The surface this antibody Fv covered on the gammaproteobacterial UPF0434 protein sS8_1138 was a largely hydrophobic patch, formed by a short helix and neighbouring loops and fringed with charged residues. Every structure and binding outcome described here came from computation rather than experiment.

Target sequence: MDRKLLEILVCPICKGELLFRREQQELICKADRLAYPIRDDIPVMLENEARRISLEEYDALSVQG

Starting design: VH: EVQLVQSGAEVKKPGSSVKVSCKASGGTDNNYLLSWVRQAPGQGLEWMGGIIPIIDTANYAQKFQGRVTITADESTSTAYMELSSLRSEDTAVYYCARLNVVILDPTIWGQGTLVTVSS VL: NFMLTQPHSVSESPGKTVTISCTRSSGRLPPILLYWYQQRPGSAPTTVIYRGSERPSGVPDRFSGSIDSSSNSASLTISGLKTEDEADYYCQSYDYSKFAWVFGGGTKLTVL

In silico complex, binder last:
């Protein structure tokens, strides 16, 4: 993922910061509890394509930062 | 809804340069890619290059590398394309077109600017 | 780098259905990056399909887009053809890493 591209990627719902999870190939909005997939190095920043994050996963992300 | 309005038609001599403007009006986000696309008479669409202003990144088609410069002025919501060393085969309609690179929304096109290069 | 290949022209009668193909020369065609434009004579292009199969507001539902991964191609399908659909149609995709645009050569649709 290009660093310059990461600078402009924001959650399309709340415009908040995204957490990049390289191993999972996801961009996570903690505020909306959504994980947007990265497919073929293309961020799919669409709510209907995002995985919803459980409260358990959300709590785990808070520890990692 | 964003609208793109381009500068007016131009008649140029070979060897000169042309600079076409593209002003965005209406609701504006800053996550956009703005491209310049030209169309010679009776021909298809040809991508020249584009810019993502928020990250100050411009890329150009190899055919135009060295002759084209694409810039943006965020304060006026205006992008520019300058093509130098003009030749008769540069006679075309020049379009600006843009989309949001985050959500990949529908492309919005300017009305086009006819540039005629004649001796 | 890749190319997008379209038929040069297609024709069909009013009320019928036409399909315009767009084949990518190398590498997988990502559906989310596939766009279709309509250009009537003397006018700027307008978007009729984006993200492979979605229609912008105002585009009739008789316009549809699809991707066939097995042939690495996209299709624009126009049903219930009207004479106003007579136009040039372009497919377009991106080299996303460079945000470089790639257009197909265009297809002239004639409605007889």

Binder residues carry H: or L: for the heavy or light chain, and target residues have no prefix. Numbering is sequential along each chain.

At the start, H:Ile54 and H:Ile55 lay against the helix at Ile8, with H:Ile55 also reaching Lys4, while H:Val102 met Leu9 and Met45. L:Pro30, L:Leu33 and L:Tyr96 gathered around Ile42, and the tyrosine also touched Pro43 and Leu5. L:Phe99 rested on Leu5, L:Ile32 on Val44 and L:Arg51 on Leu46, and L:Arg28 formed a salt bridge with Asp40.

Each mutant was made from, and compared with, the template: the best design up to that point, initially the starting design.

## Mutant 1

Combining H:Ile103Met in CDR-H3 with L:Leu33Trp in CDR-L1 gave a design predicted to bind far more weakly. In the template, H:Ile103 only grazed Pro12, Met45 and Leu46, while L:Leu33 sat against Ile42. The mutant could not be placed reliably on the target, so its contacts were unknown, and this comparison could not separate the two mutations.

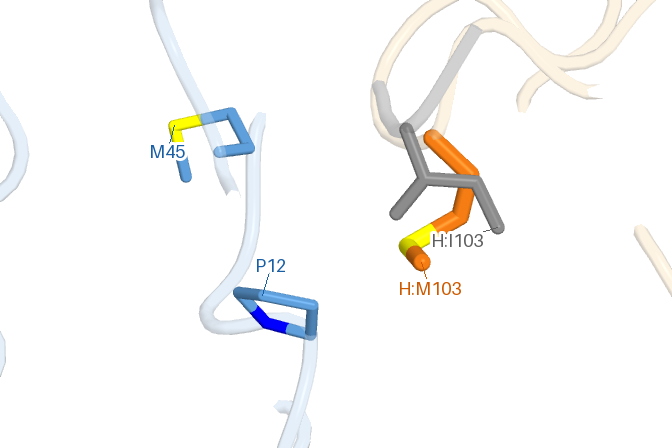
H:Ile103Met near Pro12 and Met45, with the old side chain in gray, the new one in orange and target residues in blue. In every panel, a dashed line is a polar contact in that particular model; only those that persist from model to model count as bonds in the text.

## Mutant 2

With L:Leu33Trp alone, the Fv was predicted to bind far more weakly. Replacing the leucine beside Ile42 was thus enough to lose a well-defined binding mode. The bulky, rigid indole probably did not fit the space that leucine had filled.

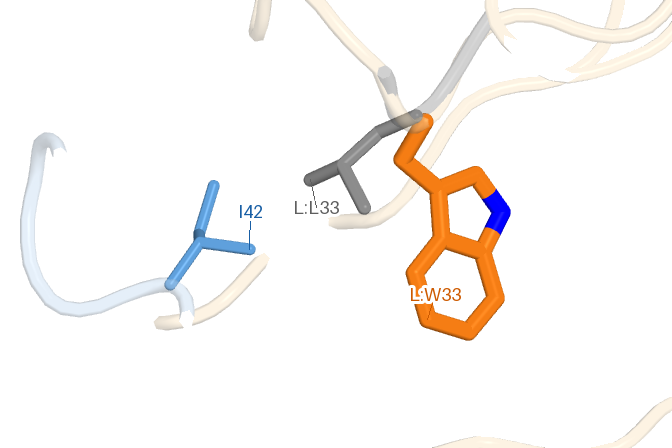
L:Leu33Trp beside Ile42, with the mutant laid onto the template's pose.

## Mutant 3

H:Leu34Asp, H:Ile103Leu and L:Arg28Ser together left predicted binding about the same. Position H:34, in CDR-H1, made no lasting target contact with either side chain. H:Leu103 settled against Pro12, whereas L:Ser28 gave up the salt bridge to Asp40. Either that bridge contributed little, or another change offset its loss.

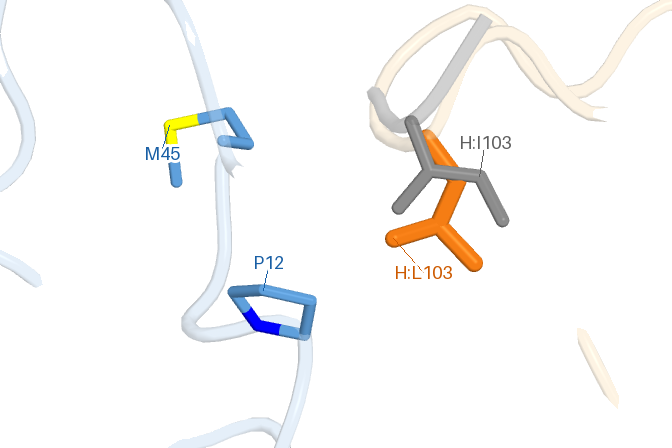
H:Ile103Leu with Pro12 and Met45 of the target.

## Mutant 4

A mutant carrying L:Arg28Tyr, L:Leu33Ile and L:Tyr96Thr was predicted to bind much more weakly. The mutations removed the charge facing Asp40, reshaped a side chain on Ile42, and took away the CDR-L3 ring spanning Leu5, Ile42 and Pro43. Threonine was probably too short to cover that surface, but no dependable complex emerged and no single mutation could be blamed.

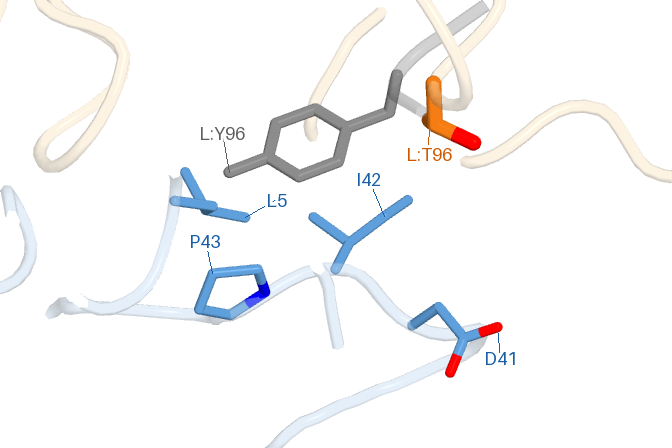
L:Tyr96Thr, superimposed on the template's pose, with Leu5, Asp41, Ile42 and Pro43.

## Mutant 5

L:Ile32Val, in CDR-L1, was predicted to make the Fv bind more weakly. Isoleucine had reached Val44; valine, one carbon smaller, touched Ile42 instead. Since other residues already covered Ile42, the exchange may have reduced the hydrophobic surface buried.

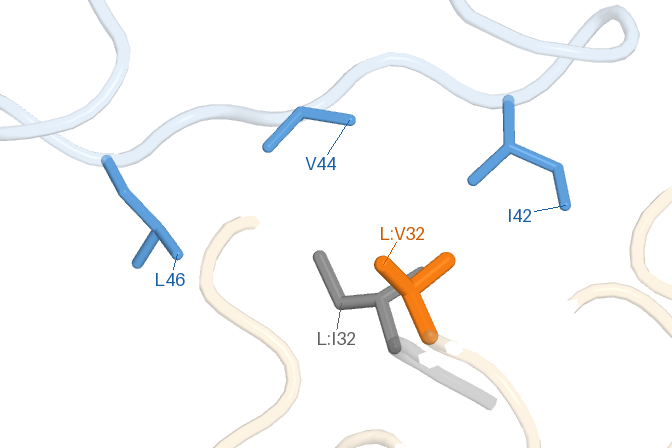
L:Ile32Val near Ile42, Val44 and Leu46.

## Mutant 6

Predicted binding was essentially unchanged by L:Pro30His. Histidine kept the contact that this CDR-L1 proline had made with Ile42 and added one with Asp40. The position seemed to have room for a larger ring, but the added contact brought no clear benefit, and the template kept proline.

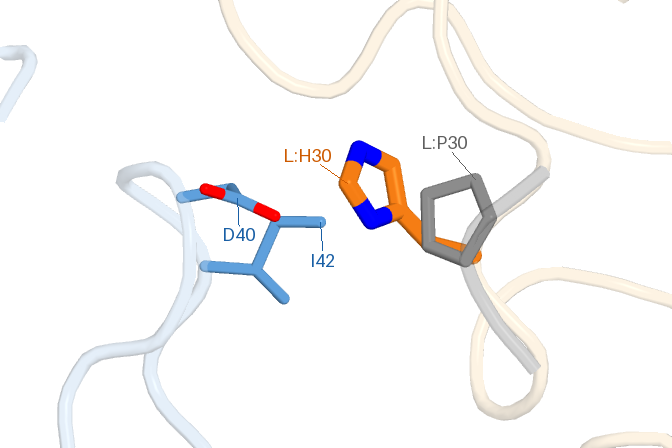
L:Pro30His beside Asp40 and Ile42.

## Mutant 7

The L:Leu33Tyr mutant was predicted to bind far more weakly. Its position on the target was uncertain, leaving no trustworthy contacts to compare with leucine's on Ile42. As with tryptophan, an aromatic ring may have been too large here.

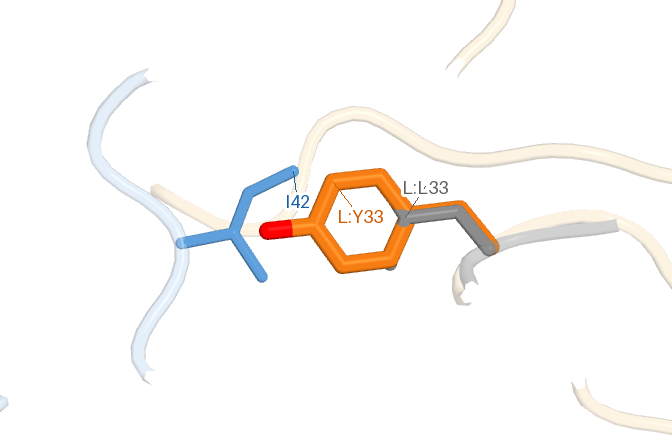
L:Leu33Tyr and Ile42, with the mutant overlaid on the template's pose.

## Mutant 8

When L:Pro30Val was paired with L:Tyr96Met, the design was predicted to bind much more weakly. Both original residues had touched Ile42, and without them the model found no convincing arrangement. Both replacements were hydrophobic, which suggested that shape also mattered, whether through proline's restraint on the loop or tyrosine's flat face.

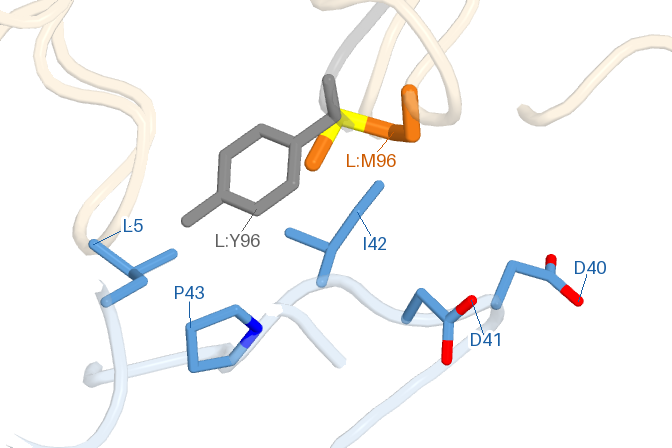
L:Tyr96Met with Leu5, Asp40, Asp41, Ile42 and Pro43.

## Mutant 9

L:Leu33Phe produced an Fv predicted to bind far more weakly, again without a reliable placement. Phenylalanine lacks the polar groups of tyrosine and tryptophan, so the likelier problem shared by all three was a large, flat ring where leucine had fitted against Ile42.

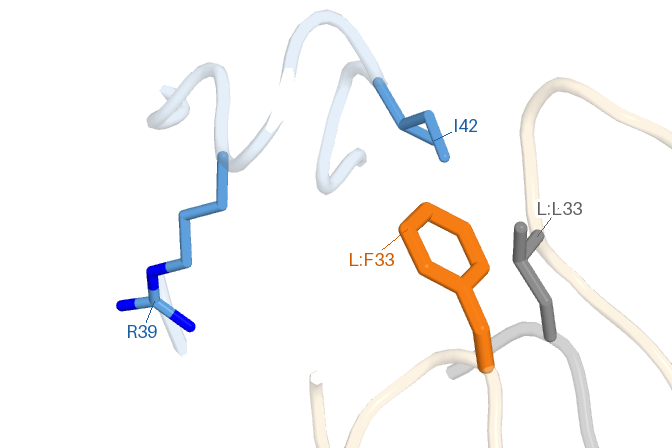
L:Leu33Phe near Arg39 and Ile42.

## Mutant 10

With H:Asn31Arg in CDR-H1, the design was predicted to bind more tightly, and it became the template. Asparagine had only brushed Ile8. The longer arginine formed a hydrogen bond to the Ile8 backbone and lay against Val10. These gains apparently outweighed the loss of the contact between H:Ile54 and Ile8.

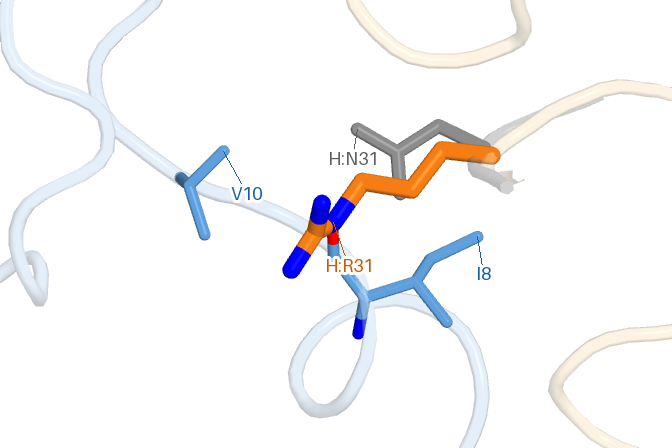
H:Asn31Arg beside Ile8 and Val10.

## Mutant 11

Adding H:Ile103Trp and L:Phe99Met made no appreciable difference to predicted binding. Where isoleucine had made glancing contacts, tryptophan rested on Pro12 and Lys15 and hydrogen-bonded to the Pro12 backbone. H:Ile54 regained Ile8 and H:Val102 reached Val10, but L:Met99 in CDR-L3 kept little of phenylalanine's contact with Leu5. Gains and losses may have cancelled, and the template stayed as it was.

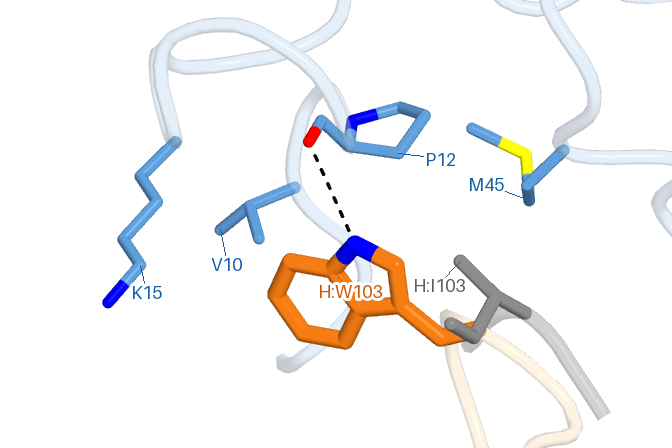
H:Ile103Trp with Val10, Pro12, Lys15 and Met45.

## Mutant 12

Carrying H:Ile103Trp as its only new mutation, the Fv was predicted to bind about as tightly as the template. Here the indole met Pro12 without the hydrogen bond or the Lys15 contact, while H:Ile54 picked up Ile8 and L:Ile32 picked up Leu46. Tryptophan was accommodated, but offered no clear advantage alone.

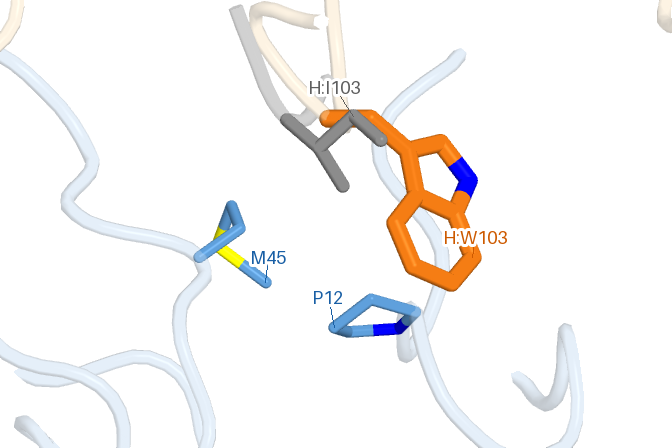
H:Ile103Trp near Pro12 and Met45.

## Mutant 13

L:Arg28Ser together with L:Leu33Tyr gave a design predicted to bind far more weakly. The original side chains had engaged Asp40 and Ile42, and their replacements could not be located with confidence. The tyrosine was the likelier cause, since it had been damaging alone, whereas the serine had been tolerated within mutant 3.

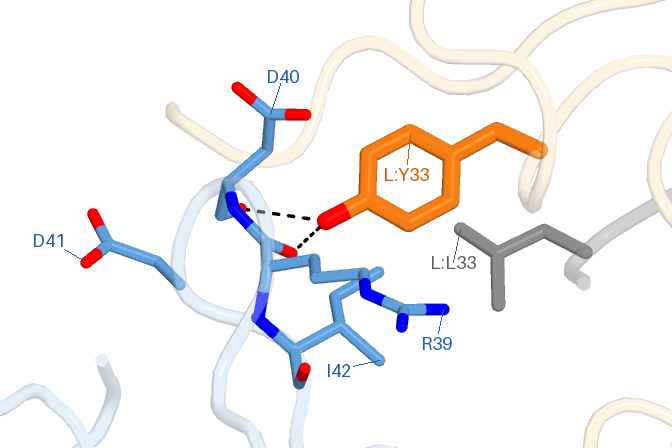
L:Leu33Tyr with Arg39, Asp40, Asp41 and Ile42.

## Mutant 14

The combination of H:Ile103Leu, L:Pro30Glu and L:Tyr96Phe was predicted to bind more weakly. H:Leu103 lay against Pro12, and L:Phe96 retained the contacts with Leu5, Ile42 and Pro43. L:Glu30 still touched Ile42 and added a salt bridge to Arg39, while H:Arg31 and H:Ile54 gained packing against Ile8. However, L:Arg28 now stood close to the like-charged Arg39. That repulsion, the loss of proline's rigidity or the missing tyrosine hydroxyl could each have contributed.

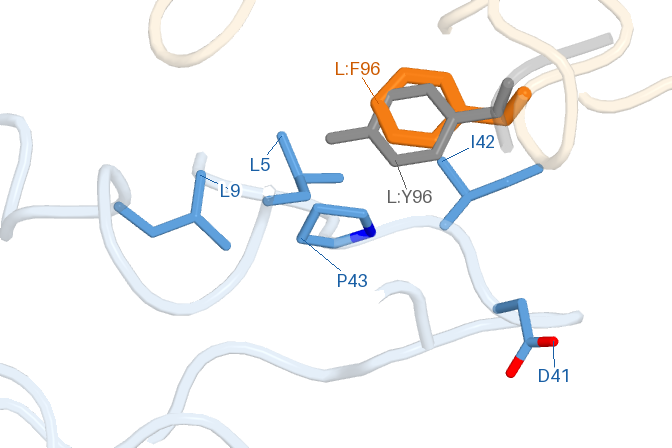
L:Tyr96Phe among Leu5, Leu9, Asp41, Ile42 and Pro43.

## Mutant 15

H:Ile103Trp, L:Ser97Asn and L:Phe99Met yielded a mutant predicted to bind more tightly, and all three entered the template. In CDR-L3, serine had scarcely reached Asp2; asparagine lay against Met1 and Asp2 and hydrogen-bonded to the backbones of Asp2 and Asp41. H:Trp103 engaged Pro12 and Lys15 as in mutant 11, H:Asp29 gained a salt bridge to Lys15, and H:Ile54 returned to Ile8. Meanwhile, L:Met99 lost Leu5 and H:Val101 lost Ile8.

Only L:Ser97Asn distinguished this design from mutant 11, so it made the difference in this background, probably because its amide linked two separate stretches of target backbone.

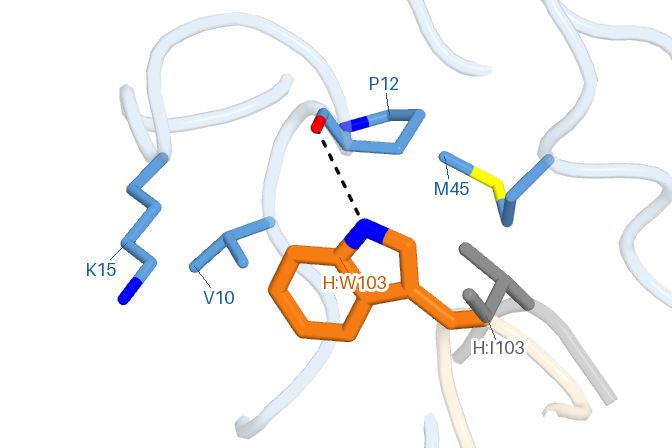
H:Ile103Trp alongside Val10, Pro12, Lys15 and Met45.

## Mutant 16

After H:Asn100Asp in CDR-H3 and L:Asp95Glu in CDR-L3, the Fv was predicted to bind more tightly, and both mutations were carried forward. Neither position touched the target consistently before or after, although H:Val102 gained a contact with Pro12. An indirect effect on loop shape was possible, but the contacts did not explain the result or show which mutation mattered.

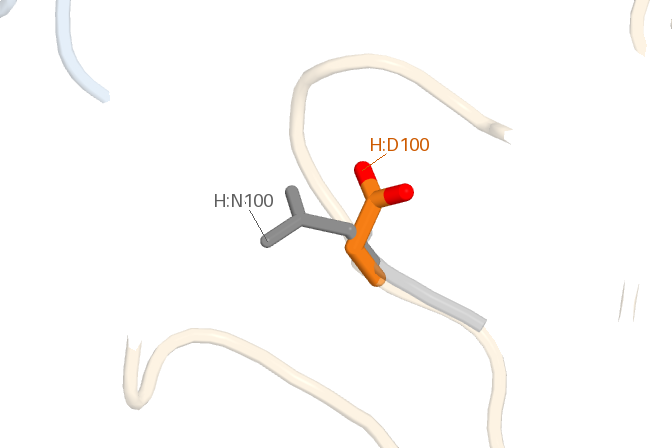
H:Asn100Asp, with no target residue close enough to be drawn.

## Mutant 17

Pairing H:Thr57Glu in CDR-H2 with H:Val102Phe in CDR-H3 left the design predicted to bind far more weakly. Glutamate turned a faint contact with Lys4 into a salt bridge. Phenylalanine kept valine's contacts with Leu9, Val10 and Met45 but lost Pro12. The backbone hydrogen bonds from H:Trp103 to Pro12 and from L:Asn97 to Asp41 also disappeared. The larger ring may have wedged the surfaces apart, though neither mutation was tested alone.

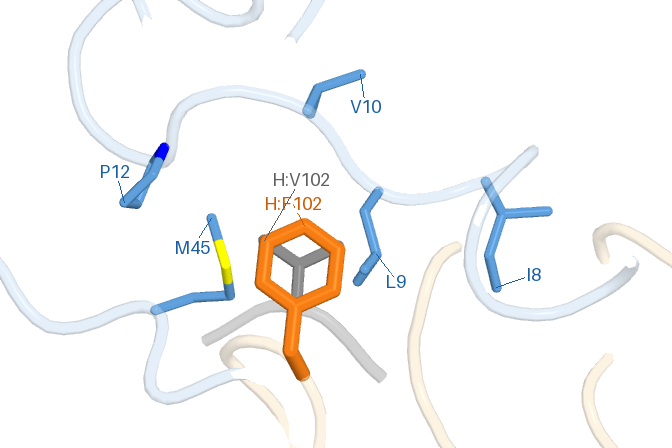
H:Val102Phe with Ile8, Leu9, Val10, Pro12 and Met45.

## What the predictions favored

The best design was mutant 16, predicted to bind far more tightly than the starting design. It carried H:Asn31Arg, H:Asn100Asp, H:Ile103Trp, L:Asp95Glu, L:Ser97Asn and L:Phe99Met, and its interface was modelled with confidence.

Final design: VH: EVQLVQSGAEVKKPGSSVKVSCKASGGTDNRYLLSWVRQAPGQGLEWMGGIIPIIDTANYAQKFQGRVTITADESTSTAYMELSSLRSEDTAVYYCARLDVVWLDPTIWGQGTLVTVSS VL: NFMLTQPHSVSESPGKTVTISCTRSSGRLPPILLYWYQQRPGSAPTTVIYRGSERPSGVPDRFSGSIDSSSNSASLTISGLKTEDEADYYCQSYEYNKMAWVFGGGTKLTVL

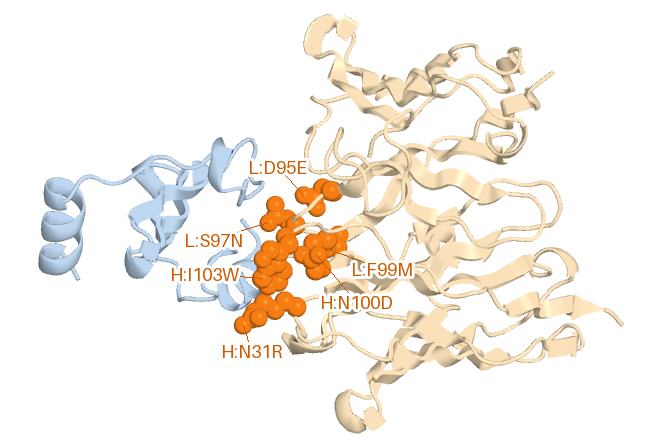
The whole final complex, with the target in pale blue, the binder in pale orange and side chains that differ from the start as orange spheres.

The predictions favored a closely fitted hydrophobic centre: leucine at L:33 against Ile42, isoleucine at L:32 reaching Val44, tyrosine at L:96 across Leu5, Ile42 and Pro43, and a compact valine at H:102 among Leu9, Val10, Pro12 and Met45. The last two preferences were less certain, resting only on combined mutations.

Around that centre, they favored side chains able to hydrogen-bond to target backbone, chiefly arginine at H:31 for Ile8 and asparagine at L:97 for Asp2 and Asp41. Tryptophan at H:103 could do likewise at Pro12, though it was neutral alone. H:Asp100 and L:Glu95 helped as a pair without steady target contact. Salt bridges from H:Asp29 to Lys15 and from L:Arg28 to Asp40 edged the interface, but adding a salt bridge did not guarantee tighter predicted binding.

The changes to avoid were aromatic rings at L:33 and shortening L:32 to valine, and, more tentatively, replacing L:Tyr96 or adding bulk at H:102.